# Antibody replacements against a DUF2116 Zn-ribbon protein

The starting design is an antibody Fv that sits against strands and neighboring loops of a DUF2116 family Zn-ribbon domain-containing protein from Allomuricauda alvinocaridis. Every structure here, and every gain, loss or tie, is a computed estimate rather than a measurement.

Target sequence: MERHCLYCNEPIQGRSDKKFCDDQCRSSYNYNKNAGHSPLVRKIIGILKKNRKIIKELNHGTSGTTKVSREELLAKGFDFDYYTSIYQTRAGDAYFFCFEMGYLKLDNDKILLVVKDNHPLKERDG

Starting design: VH: QVQLQESGPGLVAPSQSLSITCTVSGFSLEDSEVNWVRQPPGKGLEWLGMIDLRGNKLYNSALKSRLSISKDNSKSQVFLKMNSLHTDDTARYYCARGFLPKIQYWGQGTTLTVSS VL: DIVLTQSPASLSASVGETVTITCRASGNVYGLLAWYQQKQGKSPQLLVYSASNLADGVPSRFSGSGSGTQYSLKINSLQPEDFGSYYCQHNYGKSLTFGGGTKLEIK

Residues are numbered sequentially along each chain. Antibody residues are marked heavy or light.

The heavy chain supplies most of the interface. In CDR-H1, heavy Glu30 pairs with target Lys67 and heavy Asp31 hydrogen-bonds to target Thr65. In CDR-H2, heavy Leu53 rests on target Leu104 and heavy Arg54 reaches an acidic patch. In CDR-H3, heavy Leu100 lies against target Tyr87, Tyr95, Phe97 and Val114. Both chains meet target Arg90.

Each mutant is compared with the parent sequence, meaning the best design so far.

## 1. Light S52T

Problem: What does light S52T do in CDR-L2?

Solution: Predicted binding is essentially unchanged. Neither serine nor threonine keeps a steady contact with the target, so the added methyl group probably has little to act on. A hydrogen bond appears between heavy Asp31 and target Ser63, but the parent sequence stays.

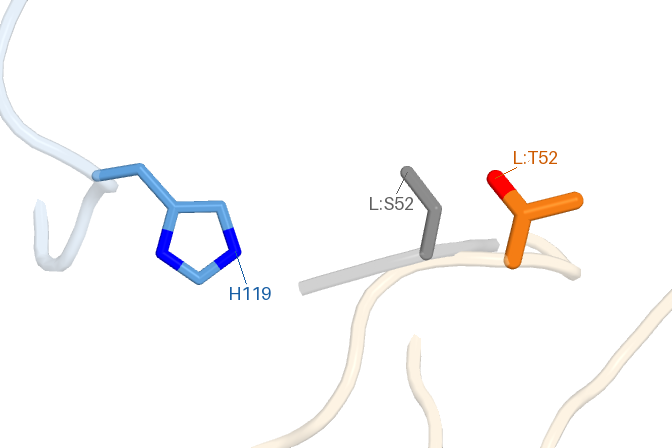
Light S52T near target His119, with the old side chain gray, the new one orange and target residues blue. The close-ups each come from a single predicted structure, whose polar contacts are dashed; only those that persist from model to model count as bonds in the text.

## 2. Heavy G26R+D31Y

Problem: How does CDR-H1 respond to heavy G26R+D31Y?

Solution: The mutant ranks worse and is dropped. In the parent sequence, heavy Gly26 grazes target Ser63, while heavy Asp31 bonds to target Thr65 and lies against it and Leu112. The mutant cannot be placed reliably. Larger side chains may crowd this edge, but neither replacement can be singled out.

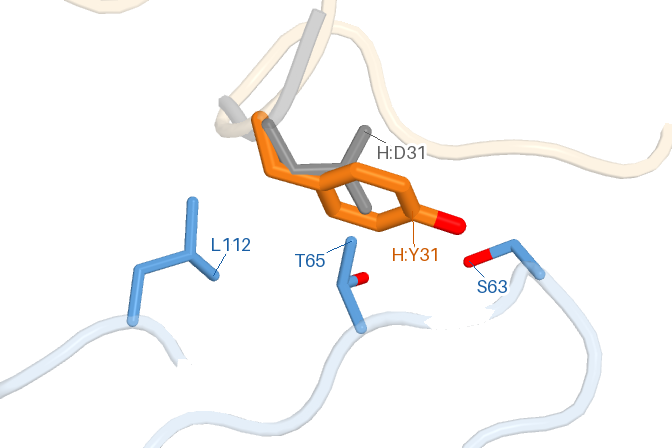
Heavy D31Y laid onto the earlier pose, with target Ser63, Thr65 and Leu112.

## 3. Heavy D31A+D52I

Problem: What follows when heavy D31A+D52I exchanges two acids for nonpolar residues?

Solution: Predicted binding is reduced, no dependable pose emerges, and the parent sequence stands. Isoleucine removes the like-charge pairing of heavy Asp52 with target Asp93, but alanine cannot make the side-chain hydrogen bond to target Thr65. That loss may outweigh any relief, or isoleucine may itself fit poorly.

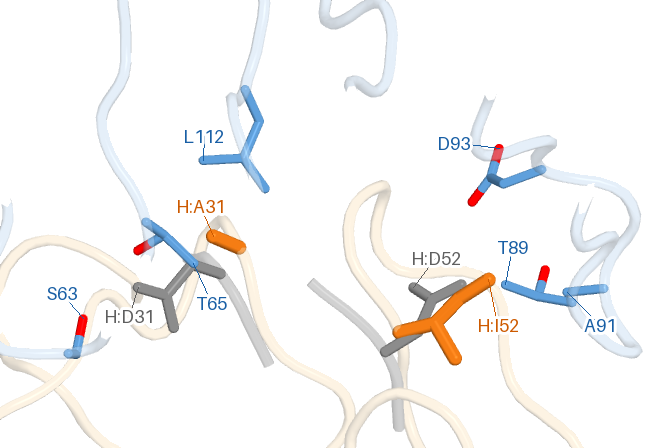
Heavy D31A+D52I with target Ser63, Thr65, Thr89, Ala91, Asp93 and Leu112.

## 4. Heavy G98A+K102I

Problem: Does heavy G98A+K102I in CDR-H3 make a difference?

Solution: The mutant ranks about level and is not adopted. Neither original residue holds a steady target contact. Heavy Ala98 makes none either, and heavy Ile102 only brushes target Asn118. Heavy Asp31 gains a salt bridge to target Lys67, and heavy Arg97 a hydrogen bond to the backbone of target Ser63, without evident benefit.

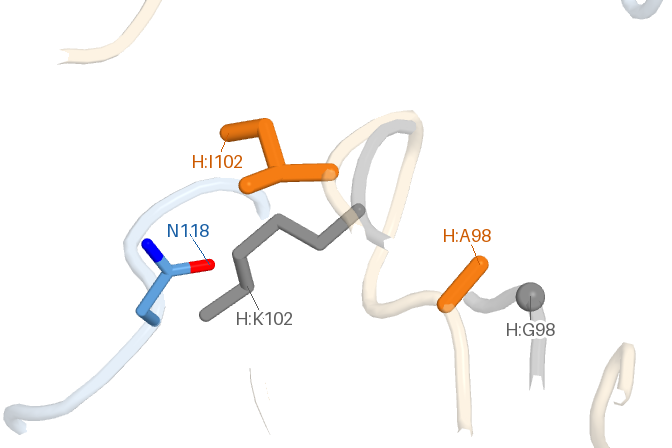
Heavy G98A+K102I with target Asn118.

## 5. Heavy R54I

Problem: How does heavy R54I in CDR-H2 fare?

Solution: It is disfavored by the calculation and discarded. The arginine forms salt bridges with target Asp93 and Asp107 and hydrogen-bonds to the backbone of target Lys105. Isoleucine offers neither charge nor a side-chain donor, which likely explains why the mutant's placement becomes uncertain.

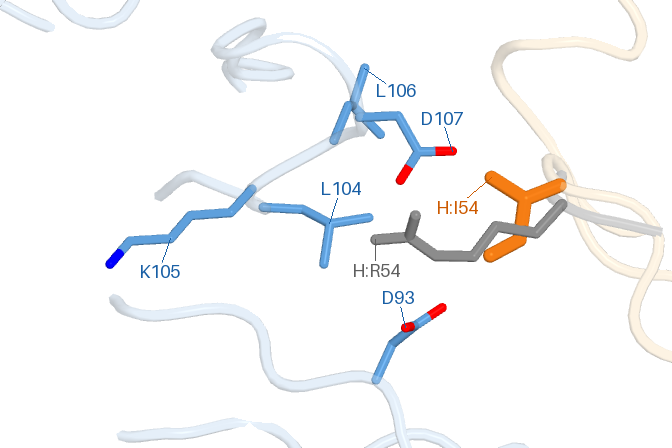
Heavy R54I laid onto the earlier pose, with target Asp93, Leu104, Lys105, Leu106 and Asp107.

## 6. Heavy S32F

Problem: What happens when heavy S32F puts a ring in CDR-H1?

Solution: Predicted binding is improved, and this becomes the parent sequence. The serine has no lasting target contact, whereas phenylalanine lies against target Ser63 and Thr65, plausibly filling unused space. Heavy Asp31 also gains a salt bridge to target Lys67, and light Asp56 a hydrogen bond to target Asn118.

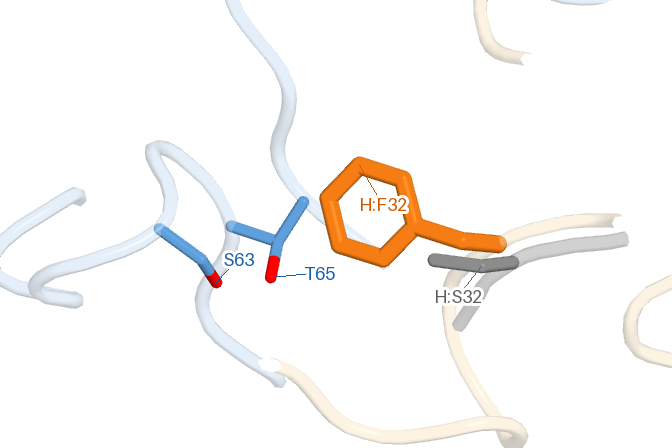
Heavy S32F with target Ser63 and Thr65.

## 7. Heavy P101S + light G93T

Problem: What comes of combining heavy P101S + light G93T?

Solution: The pair ranks better, and both are carried forward. Heavy Pro101 rests on target Tyr87, which serine only skims. Light position 93, in CDR-L3, grazes target Arg90 before and after.

The backbone of light Lys94 gains a hydrogen bond to target Arg90, while heavy Glu33 loses its salt bridge to that residue and heavy Phe99 leaves target Thr65. The loops may be settling differently, but neither replacement can take the credit alone.

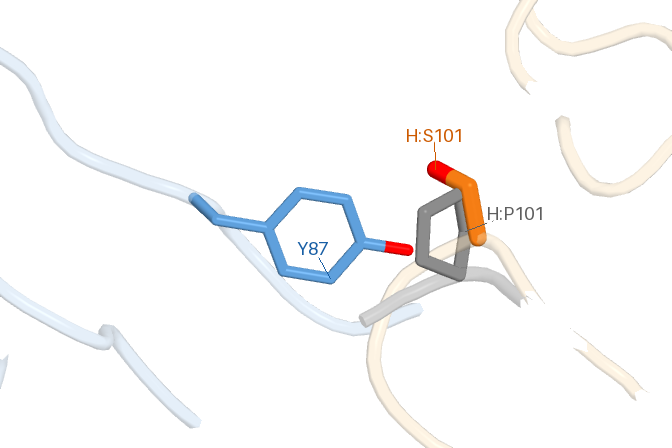
Heavy P101S with target Tyr87.

## 8. Heavy D31Y

Problem: What does heavy D31Y do on its own?

Solution: It ranks worse and is not kept. Tyrosine lies against target Thr65, Lys67 and Leu112, and heavy Phe99 regains contact with target Thr65. However, the aspartate's hydrogen bond to target Thr65 disappears, along with its negative charge near Lys67. Polar pairing seems to matter more here than added surface, consistent with mutants 2 and 3.

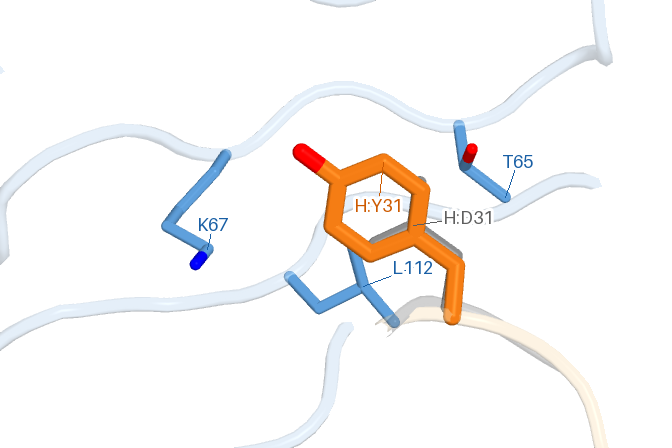
Heavy D31Y with target Thr65, Lys67 and Leu112.

## 9. Heavy F99H

Problem: How does heavy F99H in CDR-H3 compare?

Solution: The calculation favors it, making it the new parent sequence. Both rings rest on target Val114, so the contacts do not explain the gain. A smaller, more polar ring may suit this spot.

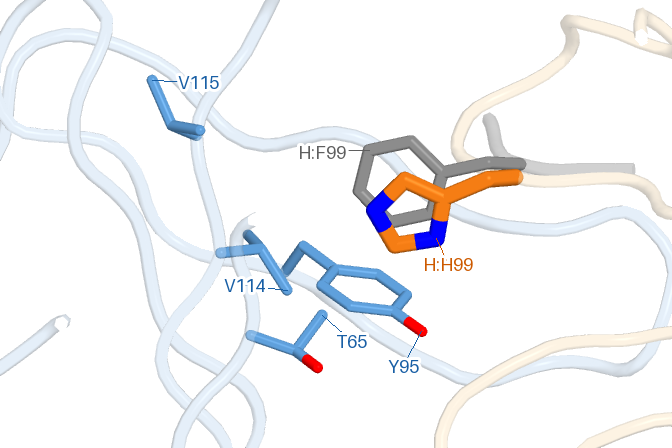
Heavy F99H with target Thr65, Tyr95, Val114 and Val115.

## 10. Heavy F27K + light Y92M

Problem: What is the effect of heavy F27K + light Y92M?

Solution: Predicted binding is sharply reduced, so the parent sequence remains. Heavy Phe27 only brushes target Ser63, as light Tyr92 does target Arg90, yet the mutant has no trustworthy pose. Either aromatic residue might support its own loop's shape, and their effects cannot be separated.

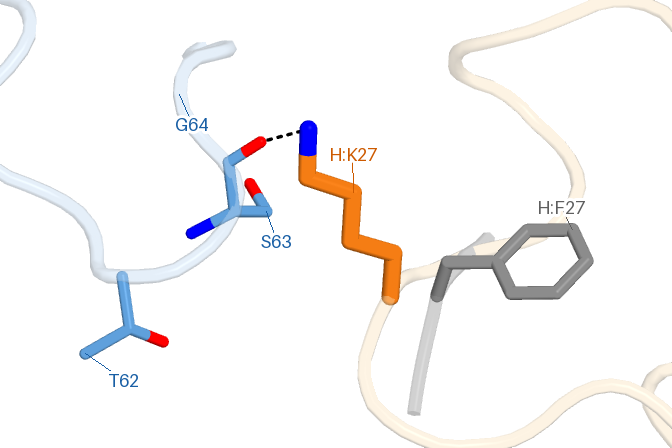
Heavy F27K with target Thr62, Ser63 and Gly64.

## 11. Light Y92F

Problem: What if light Y92F removes just the hydroxyl group?

Solution: This mutant is disfavored and set aside. Phenylalanine keeps the same glancing contact with target Arg90, leaving the decline unexplained by contacts.

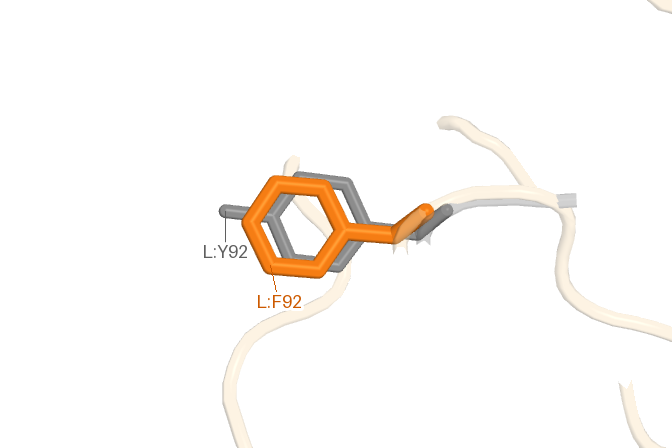
Light Y92F, with no target residue near enough to draw.

## 12. Light Y92E

Problem: And what if light Y92E places an acid there?

Solution: Predicted binding is about unchanged, and tyrosine stays. Glutamate also just grazes target Arg90, forming no salt bridge, while heavy Leu100 picks up contact with target Lys116. Taken with the phenylalanine and methionine mutants, this suggests that a polar tip matters more here than a ring.

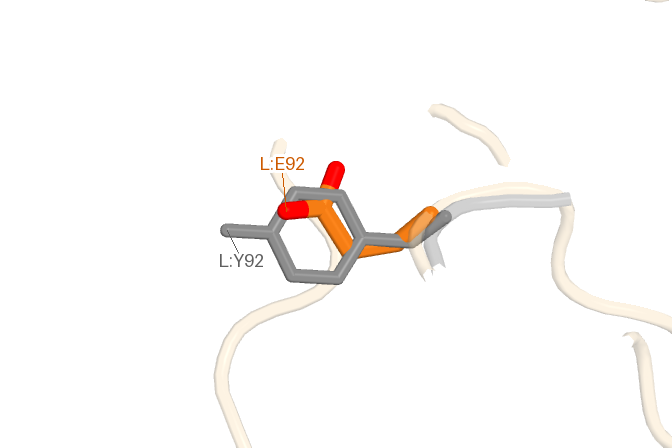
Light Y92E, with no target residue within drawing range.

## 13. Heavy H99L+L100N

Problem: How does CDR-H3 respond to heavy H99L+L100N?

Solution: The mutant ranks far worse and is rejected, with no reliable placement. In the parent sequence, heavy His99 touches target Val114 and heavy Leu100 sits against the largely aromatic patch. Polar asparagine is probably a poor match for that surface, although the replacement at heavy position 99 may contribute.

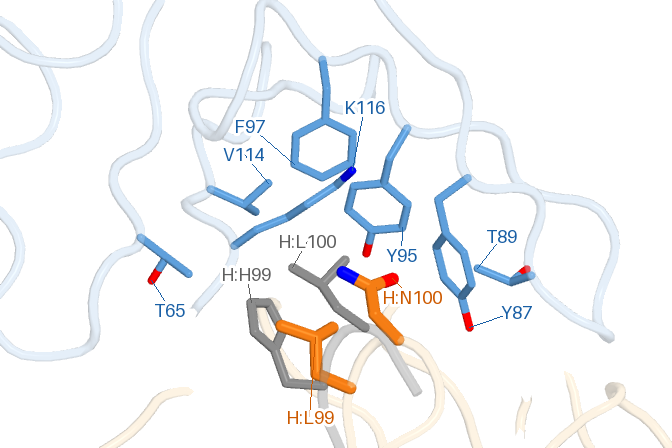
Heavy H99L+L100N laid onto the earlier pose, with target Thr65, Tyr87, Thr89, Tyr95, Phe97, Val114 and Lys116.

## 14. Heavy L100M

Problem: What does heavy L100M, a swap between nonpolar residues, do?

Solution: Predicted binding is greatly reduced, and leucine is retained. Methionine still meets target Tyr87, Phe97 and Val114 but misses Tyr95. Heavy Ser101 trades close packing against target Tyr87 for a hydrogen bond. The patch appears to need leucine's branched shape as well as its hydrophobicity.

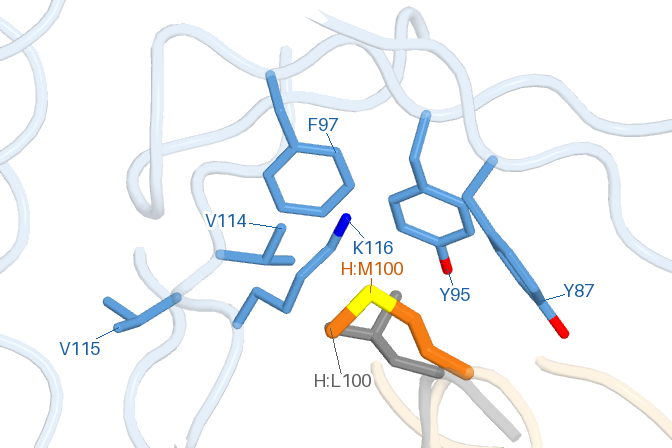
Heavy L100M with target Tyr87, Tyr95, Phe97, Val114, Val115 and Lys116.

## The resulting design

The best design is mutant 9, carrying heavy S32F+F99H+P101S and light G93T. It ranks far better than the start, and its predicted interface is moderately confident.

Final design: VH: QVQLQESGPGLVAPSQSLSITCTVSGFSLEDFEVNWVRQPPGKGLEWLGMIDLRGNKLYNSALKSRLSISKDNSKSQVFLKMNSLHTDDTARYYCARGHLSKIQYWGQGTTLTVSS VL: DIVLTQSPASLSASVGETVTITCRASGNVYGLLAWYQQKQGKSPQLLVYSASNLADGVPSRFSGSGSGTQYSLKINSLQPEDFGSYYCQHNYTKSLTFGGGTKLEIK

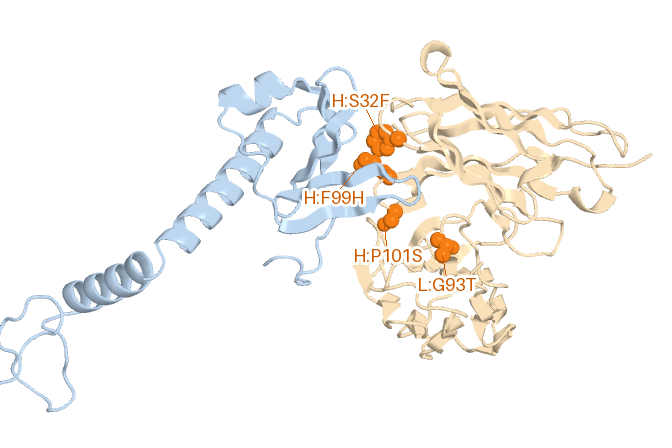
The whole final complex, with the target pale blue, the binder pale orange and side chains that differ from the start as orange spheres.

## What this target wants from a binder

The predictions favor branched, nonpolar heavy Leu100 against target Tyr87, Tyr95, Phe97 and Val114, with histidine preferred over phenylalanine at heavy position 99. They also favor positively charged heavy Arg54 facing target Asp93 and the Lys105 backbone, acidic heavy Asp31 beside target Thr65 and Lys67, and aromatic heavy Phe32 over target Ser63 and Thr65.

Heavy Ser101 and light Thr93 are supported only as a pair. In the final model, light Asn91, Lys94 and Leu96 gather around target Arg90, and heavy Lys102 pairs with target Asp117.

The calculations argue against methionine at heavy position 100, isoleucine at heavy 54, tyrosine at heavy 31 and phenylalanine at light 92. Asparagine at heavy 100 and lysine at heavy 27 also warrant caution, though each appears only alongside another replacement.